Client: What is the target, and what are we starting from?

Consultant: It is a helix-turn-helix domain-containing protein from the Patescibacteria group, and the sequence may be only one domain of it. Helix-turn-helix domains often bind DNA. The starting binder is a 68-residue minibinder.

Client: Here are both sequences.
Target: MKRLKNTHLDNKAIQKFGHTIASQGYTQVPNLLLEYQKELKISNSELRLLLHILQHRWDNNPGKTHPALKKLIKFSGMSSATIHRAKDKLIEKGYLKTLKMLRNPYRTHSYDITGLLTALRVEFHRTMQKKLESGAISKKEYEGYLEDTKLEIEYEKSKSEFDVFQNESQGSSEMKHY
Starting binder: MTEKELRIKYLKESLISDQRQVRGNKELLGFAKEAGAAEKIQEFIAQLEQNIKELQQEIKDIKAELAQ

In silico complex, binder last:
Amino acid sequence: MKRLKNTHLDNKAIQKFGHTIASQGYTQVPNLLLEYQKELKISNSELRLLLHILQHRWDNNPGKTHPALKKLIKFSGMSSATIHRAKDKLIEKGYLKTLKMLRNPYRTHSYDITGLLTALRVEFHRTMQKKLESGAISKKEYEGYLEDTKLEIEYEKSKSEFDVFQNESQGSSEMKHY
Amino acid sequence: MTEKELRIKYLKESLISDQRQVRGNKELLGFAKEAGAAEKIQEFIAQLEQNIKELQQEIKDIKAELAQ
């Protein structure tokens, strides 16, 4: 058995990529990030940084990922200056924030993308409203999307009230609240 | 850079993120016409706005400490 990374290997991944590539895993990227890059004014350098952050996201717990920007330099060939400029621009737009002060000062930070997810959600509903106006979707479909968003916001509110960040794969959390 | 200065930096990042979320959720509120959907979005906006006030106050307090 060849080395596997913590991903499910299935027939569709093998059909898409072949066993060698699929066995090394793949990164889940929201289609809306790729589709709304222009509307959110995300540069290609910023997108590459976001893909790196998403690659290290362990599940649905954004506070537990610790992507190493040094590895992004190695993998992409982007300079450190370019990567930090992209990081600063994403922070300035409110799409990204640094979460933890690491216990080990030589560890990389974890990042929160809630602002980005909010911006993607807004752009989605803006797009759905245009589709409703043009007749491309029904009023029932449009209202269904809004109901789904309401339920998602309810879940997010409930989660923050209980502090349910217990992902064992994450680093220190000494500075979780700030 | 001091520990307090680093704290201010990360509080400012959180402030900008929360402000982005407020603006986004206010826009979502404009899309929601159903009373139930709008009500929960308004509650979430209020929560975010309260957090923004707390972040601003903490930044102000730390800056006052640094100025002495």
Where do they meet?

Consultant: On the target, the site combines a loop around Tyr95 to Leu99, a helical stretch from Thr114 to Gln129, and another from Lys139 to Lys157. The binder's helix 1 covers the loop and the first stretch, and its helix 2 lies near Lys150 to Lys157. Nothing here is measured: the structures, and every effect on binding, come from a structure prediction model's own judgement of the interface.

Client: First step: evaluate p.Arg20Gln against the starting design. Arg20, in binder helix 1, hydrogen-bonds to the backbone of target Lys93 and packs against Gly94, Tyr95 and Gly115.

Consultant: It probably matches the reference, so the starting design stays the best so far. Gln20 hydrogen-bonds to the backbone of Gly94 and Gly115 instead. One polar side chain seems able to stand in for the other, which suggests the positive charge matters little.

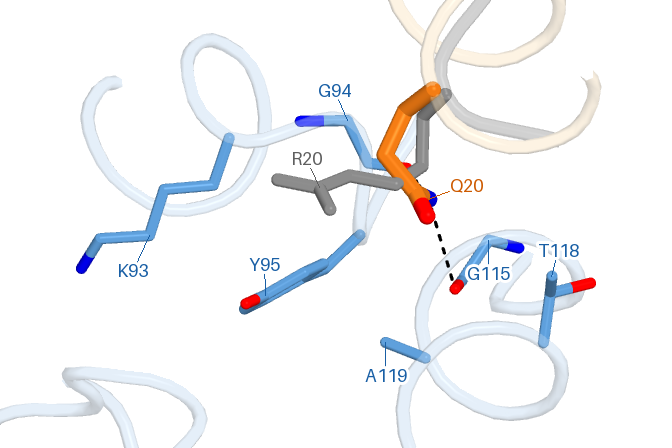
Close-up of p.Arg20Gln, with the old side chain in gray, the new one in orange and target residues Lys93, Gly94, Tyr95, Gly115, Thr118 and Ala119 in blue. These views use one predicted model apiece and draw its polar contacts as dashes; a bond that most other predictions lack is treated as absent in the text.

Client: Next is p.Ile41Thr, in binder helix 2. Ile41 only grazes target Ile153. Does the substitution hurt binding?

Consultant: No, it is predicted to help, and by a large margin. This becomes the best design so far. Thr41 still only grazes Ile153. Elsewhere, binder Ala35 now meets Leu146, while Phe44 loses Ile153 and Lys40 loses Lys150. These contacts don't explain so large a gain.

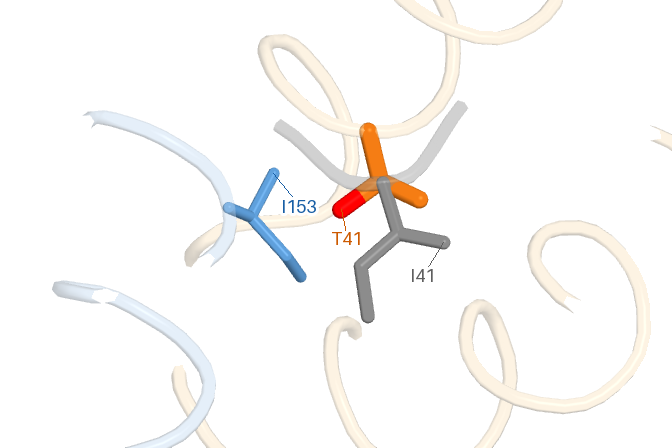
Close-up of p.Ile41Thr beside target residue Ile153.

Client: I'm worried p.Glu13Asp might wreck binding. Glu13, in helix 1, packs on target Ile91 and Lys97 and hydrogen-bonds to Thr98, both backbone and side chain. Should I be?

Consultant: Yes, binding is predicted to worsen, so the substitution is not kept. Asp13 keeps only Ile91. The charge is the same but the side chain is shorter, so it probably can't reach the rest.

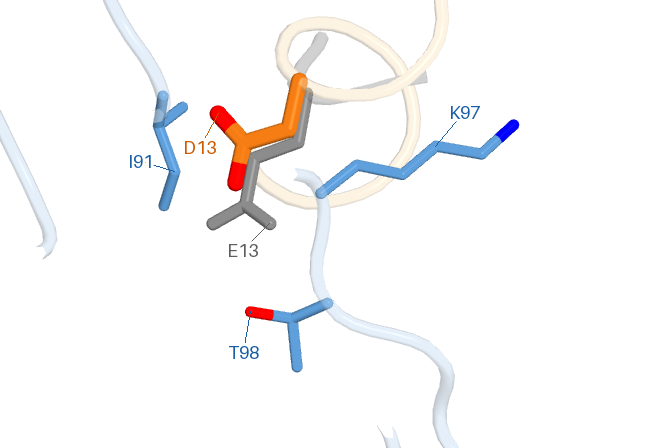
Close-up of p.Glu13Asp with target residues Ile91, Lys97 and Thr98.

Client: Evaluate p.Phe31Asn against the best design so far. In helix 1, Phe31 packs among target His125, Gln129, Tyr142 and Leu146.

Consultant: It probably underperforms the reference, and badly. The best design is unchanged. The model can't place Asn31 with any confidence, so its contacts are unknown. A small polar side chain is likely a poor replacement for a large aromatic one here.

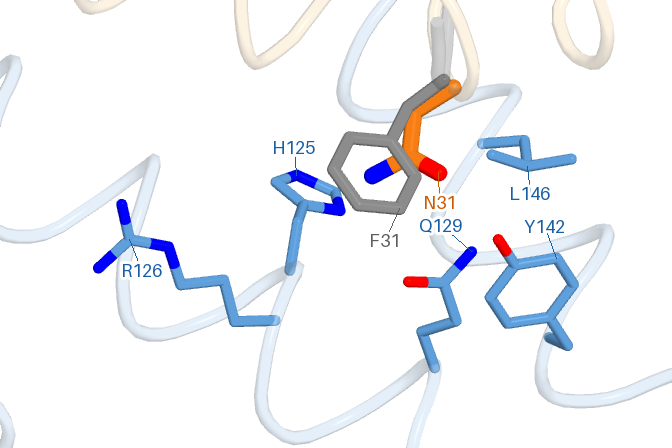
Close-up of p.Phe31Asn, the variant laid onto the earlier design's pose, with target residues His125, Arg126, Gln129, Tyr142 and Leu146.

Client: Does p.Glu27Leu hurt binding? Glu27, in helix 1, packs on target Val122 and forms a salt bridge with Arg126.

Consultant: Yes, it is predicted to hurt, and Glu27 stays. Leu27 still packs on Val122 but loses Arg126. An uncharged side chain can't form a salt bridge, which probably accounts for the drop.

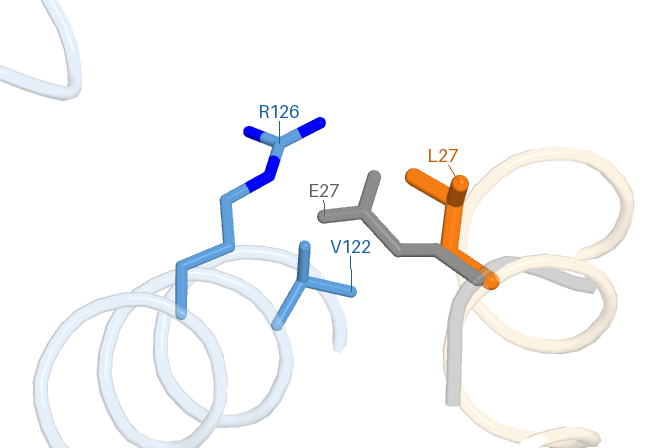
Close-up of p.Glu27Leu with target residues Val122 and Arg126.

Client: I'm worried about p.Leu28Tyr. Leu28, in helix 1, packs on target Arg121, Val122 and His125. Should I be?

Consultant: Yes, binding is predicted to worsen greatly, so Leu28 is retained. Tyr28 keeps Arg121 and His125 and adds Thr149 and Ile153, but it loses Val122. Binder Tyr10 also loses its hydrogen bond to His109. The larger, more polar side chain probably suits this spot less well, despite its new contacts.

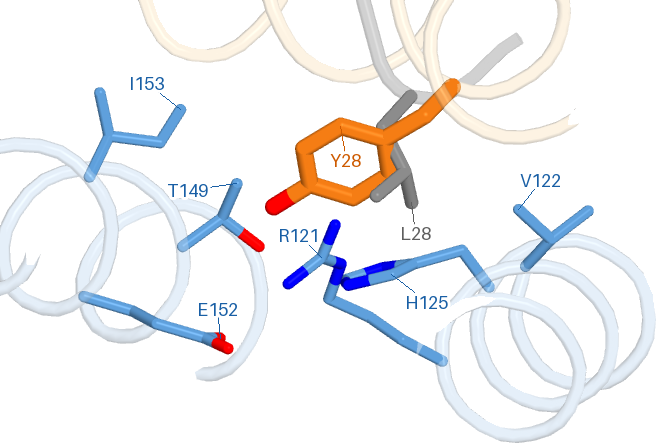
Close-up of p.Leu28Tyr with target residues Arg121, Val122, His125, Thr149, Glu152 and Ile153.

Client: Back to position 31: evaluate p.Phe31Gly against the best design so far, where Phe31 still packs on His125, Gln129, Tyr142 and Leu146.

Consultant: It probably underperforms by a wide margin, and the best design stands. The pose shifts, and Gly31 comes only loosely near target Val122. Glycine has no side chain to replace the lost ring, the likeliest reason for the fall.

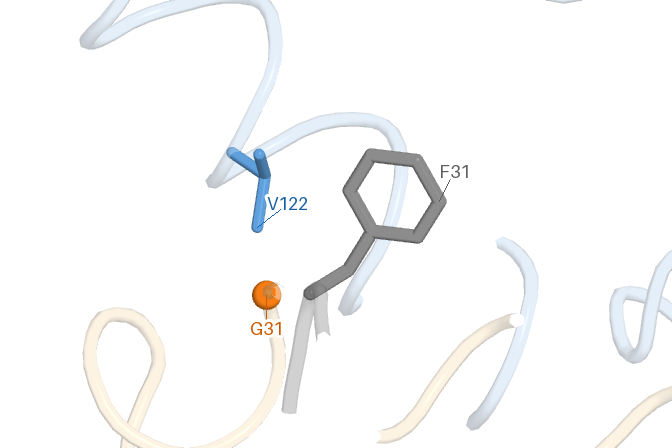
Close-up of p.Phe31Gly, the old binder laid onto the new pose, with target residue Val122.

Client: Does p.Ala37Leu hurt binding? Ala37 sits in the loop between the binder's helices and packs on target Lys150.

Consultant: No, binding is predicted to be essentially unchanged, so the substitution isn't carried forward. The pose shifts, and Leu37 reaches Leu146, Thr149 and Lys150. Meanwhile Leu28 loses Arg121 and Val122, and Phe31 loses Leu146. The larger hydrophobic side chain's gains are probably offset by those losses.

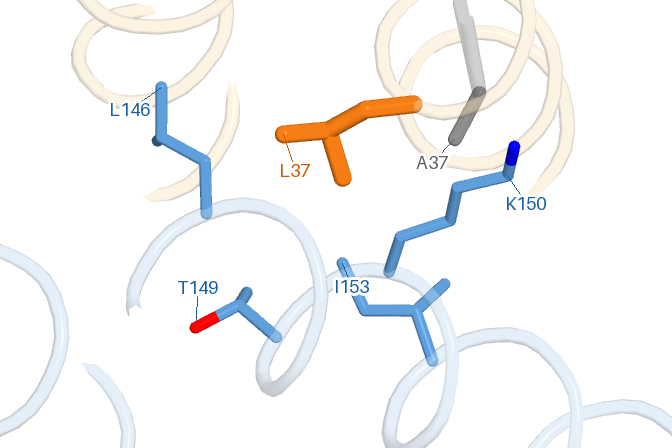
Close-up of p.Ala37Leu with target residues Leu146, Thr149, Lys150 and Ile153.

Client: I'm worried p.Tyr10Leu might weaken things. Tyr10, in helix 1, packs on target Thr98, Lys100 and Tyr178 and hydrogen-bonds to His109. Should I be?

Consultant: Yes, binding is predicted to worsen, and Tyr10 remains. Leu10 keeps Thr98 and Lys100 but loses Tyr178 and His109. Leucine has neither the aromatic ring nor the hydroxyl, which probably explains the loss.

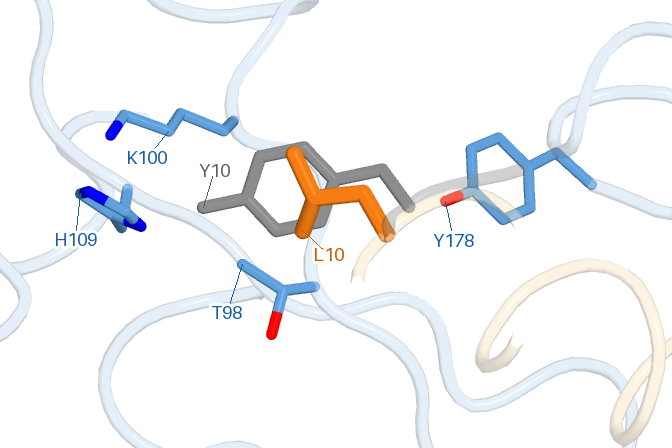
Close-up of p.Tyr10Leu with target residues Thr98, Lys100, His109 and Tyr178.

Client: Evaluate p.Phe44Tyr against the best design so far. Phe44, in helix 2, packs on target Glu156 and Ser160.

Consultant: It probably matches the reference, so nothing changes in the best design. Tyr44 only skims Glu156, and Tyr10 loses its hydrogen bond to His109. With so little predicted effect, the original contacts at 44 probably carry little weight.

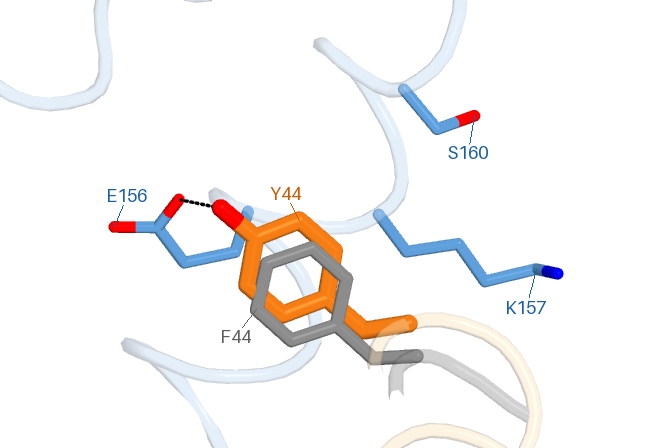
Close-up of p.Phe44Tyr with target residues Glu156, Lys157 and Ser160.

Client: Does p.Ala35Gly hurt binding? Ala35, near the end of helix 1, packs on target Leu146.

Consultant: No, the prediction is roughly level, and Ala35 is kept. The pose shifts and Gly35 has no lasting contact with the target. Phe31 gains Arg126 but loses Leu146, while Lys40 gains Lys150 and Phe44 gains Ile153. Such gains may balance the losses.

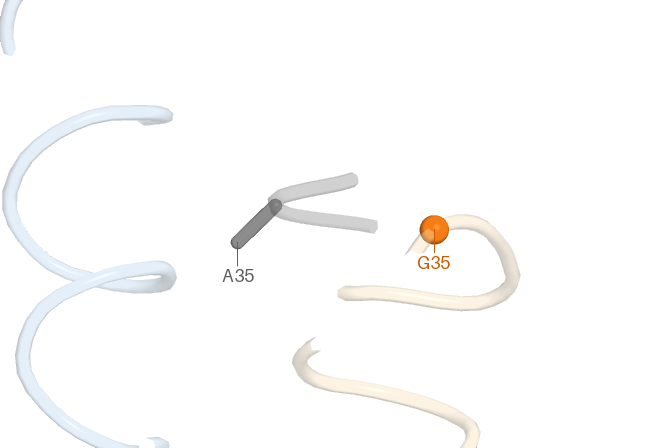
Close-up of p.Ala35Gly, the old binder laid onto the new pose.

Client: I'm worried about p.Ser17Arg. Ser17, in helix 1, packs on target Lys97, so this puts two positive charges together. Should I be?

Consultant: No, it seems to leave predicted binding alone, and the best design keeps Ser17. Arg17 does sit close to Lys97, but it also forms a salt bridge with Asp112 and a hydrogen bond to Thr114. Attraction and repulsion probably roughly cancel.

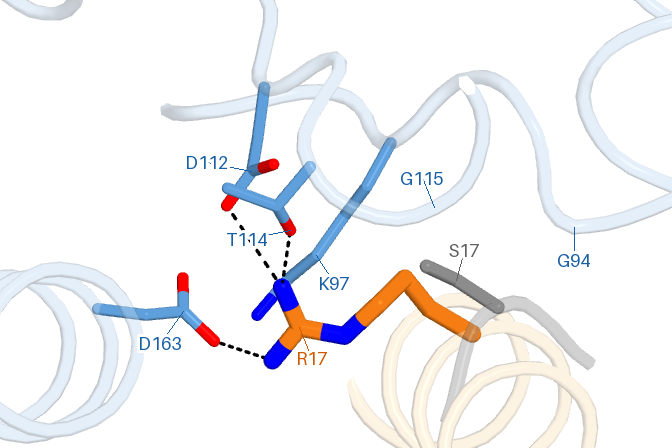
Close-up of p.Ser17Arg with target residues Gly94, Lys97, Asp112, Thr114, Gly115 and Asp163.

Client: Evaluate p.Ala38Ser against the best design so far. Ala38 is in the loop and has no lasting contact with the target.

Consultant: It probably outperforms the reference, by a plain margin, and becomes the best design so far, on top of p.Ile41Thr. The pose shifts. Ser38 merely brushes target Glu143, while binder Glu43 gains a salt bridge with Lys150 and Phe31 gains Arg126. Yet Tyr10 loses Thr98 and His109, so the contacts don't clearly account for the improvement.

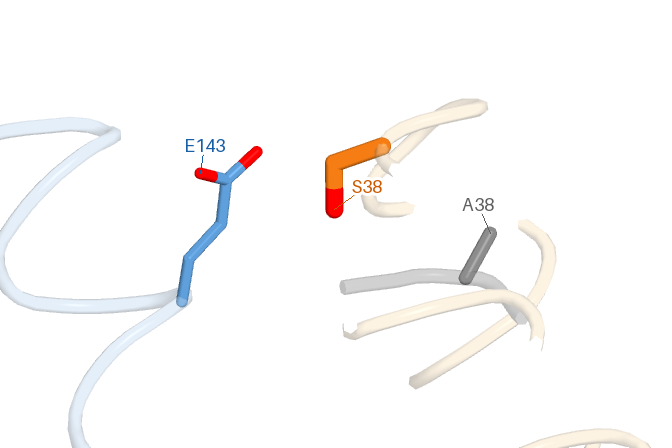
Close-up of p.Ala38Ser, the old binder laid onto the new pose, with target residue Glu143.

Client: Does p.Gln21His hurt binding? Gln21, in helix 1, packs on target Thr114.

Consultant: No, binding is predicted to stay about the same, so Gln21 remains. His21 hydrogen-bonds to Thr114 and Thr118 and also packs on Tyr178, while binder Gln47 loses Lys150. The extra polar contacts seem to add little here.

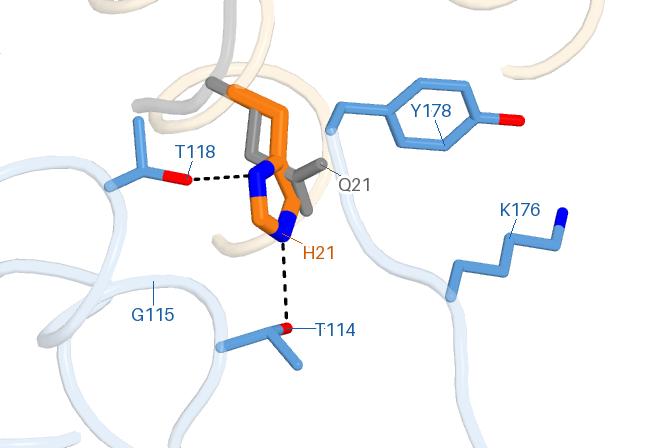
Close-up of p.Gln21His with target residues Thr114, Gly115, Thr118, Lys176 and Tyr178.

Client: I'm worried p.Glu34Lys might cost us, since it reverses a charge. Glu34, in helix 1, hydrogen-bonds to target Gln129. Should I be?

Consultant: No, predicted binding hardly moves, and the best design is left as it is. Lys34 just grazes Gln129. Gln129 is uncharged, so the sign of the charge probably matters little to it.

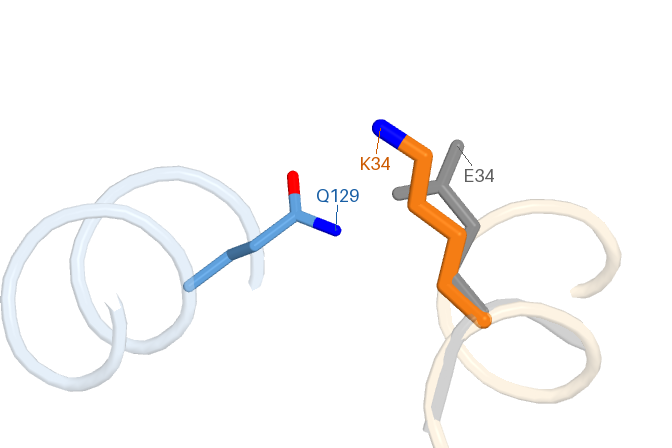
Close-up of p.Glu34Lys with target residue Gln129.

Client: Evaluate p.Phe44Leu against the best design so far, in which Phe44 now packs on target Leu146, Thr149 and Lys150.

Consultant: It probably matches the reference, so Phe44 stays. Leu44 keeps Leu146 and Lys150 but loses Thr149. Leucine is also hydrophobic, which is probably enough at this position.

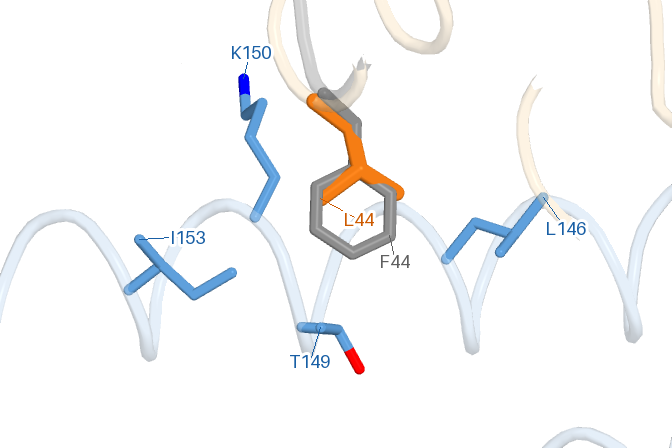
Close-up of p.Phe44Leu with target residues Leu146, Thr149, Lys150 and Ile153.

Client: So which design comes out on top?

Consultant: The one carrying p.Ile41Thr and p.Ala38Ser, predicted to be far better than the starting design.
Final binder: MTEKELRIKYLKESLISDQRQVRGNKELLGFAKEAGASEKTQEFIAQLEQNIKELQQEIKDIKAELAQ

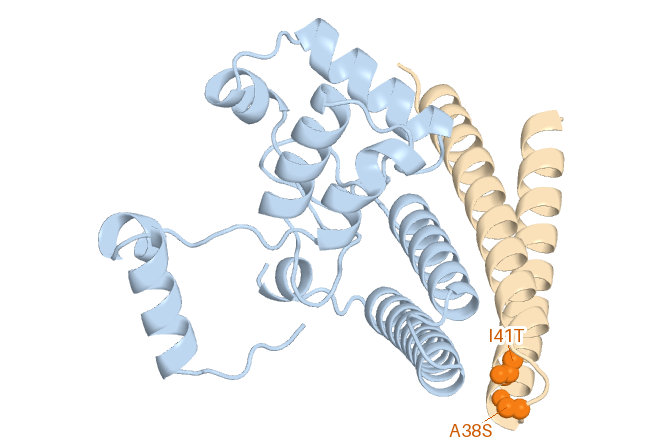
The whole final complex, target in pale blue and binder in pale orange, with the side chains that differ from the start as orange spheres.

Client: What does this target want from a binder?

Consultant: The predictions favor a helix 1 that keeps five side chains. Phe31 matters most clearly, along with Leu28. Position 31 wants a large aromatic group near His125 and Gln129: both asparagine and glycine are predicted to be far worse, though no other large hydrophobic residue is tried. Position 28 favors leucine against Val122 and His125, and tyrosine there is best avoided.

Glu13 should keep its full length to reach Thr98, since aspartate falls short. Glu27 should stay acidic to pair with Arg126, and leucine gives that up. Tyr10 is favored over leucine near Thr98 and His109.

Other positions look forgiving, at least for the substitutions tried: 17, 20, 21, 34, 35, 37 and 44. New contacts there, even hydrogen bonds or a salt bridge, don't bring a predicted gain, so counting contacts is a poor guide.

The two improvements, threonine at 41 and serine at 38, are small polar residues that hardly touch the target. Each is tested singly, but serine only with Thr41 already present. Why they help remains open, so the predictions support keeping them without supporting a general rule.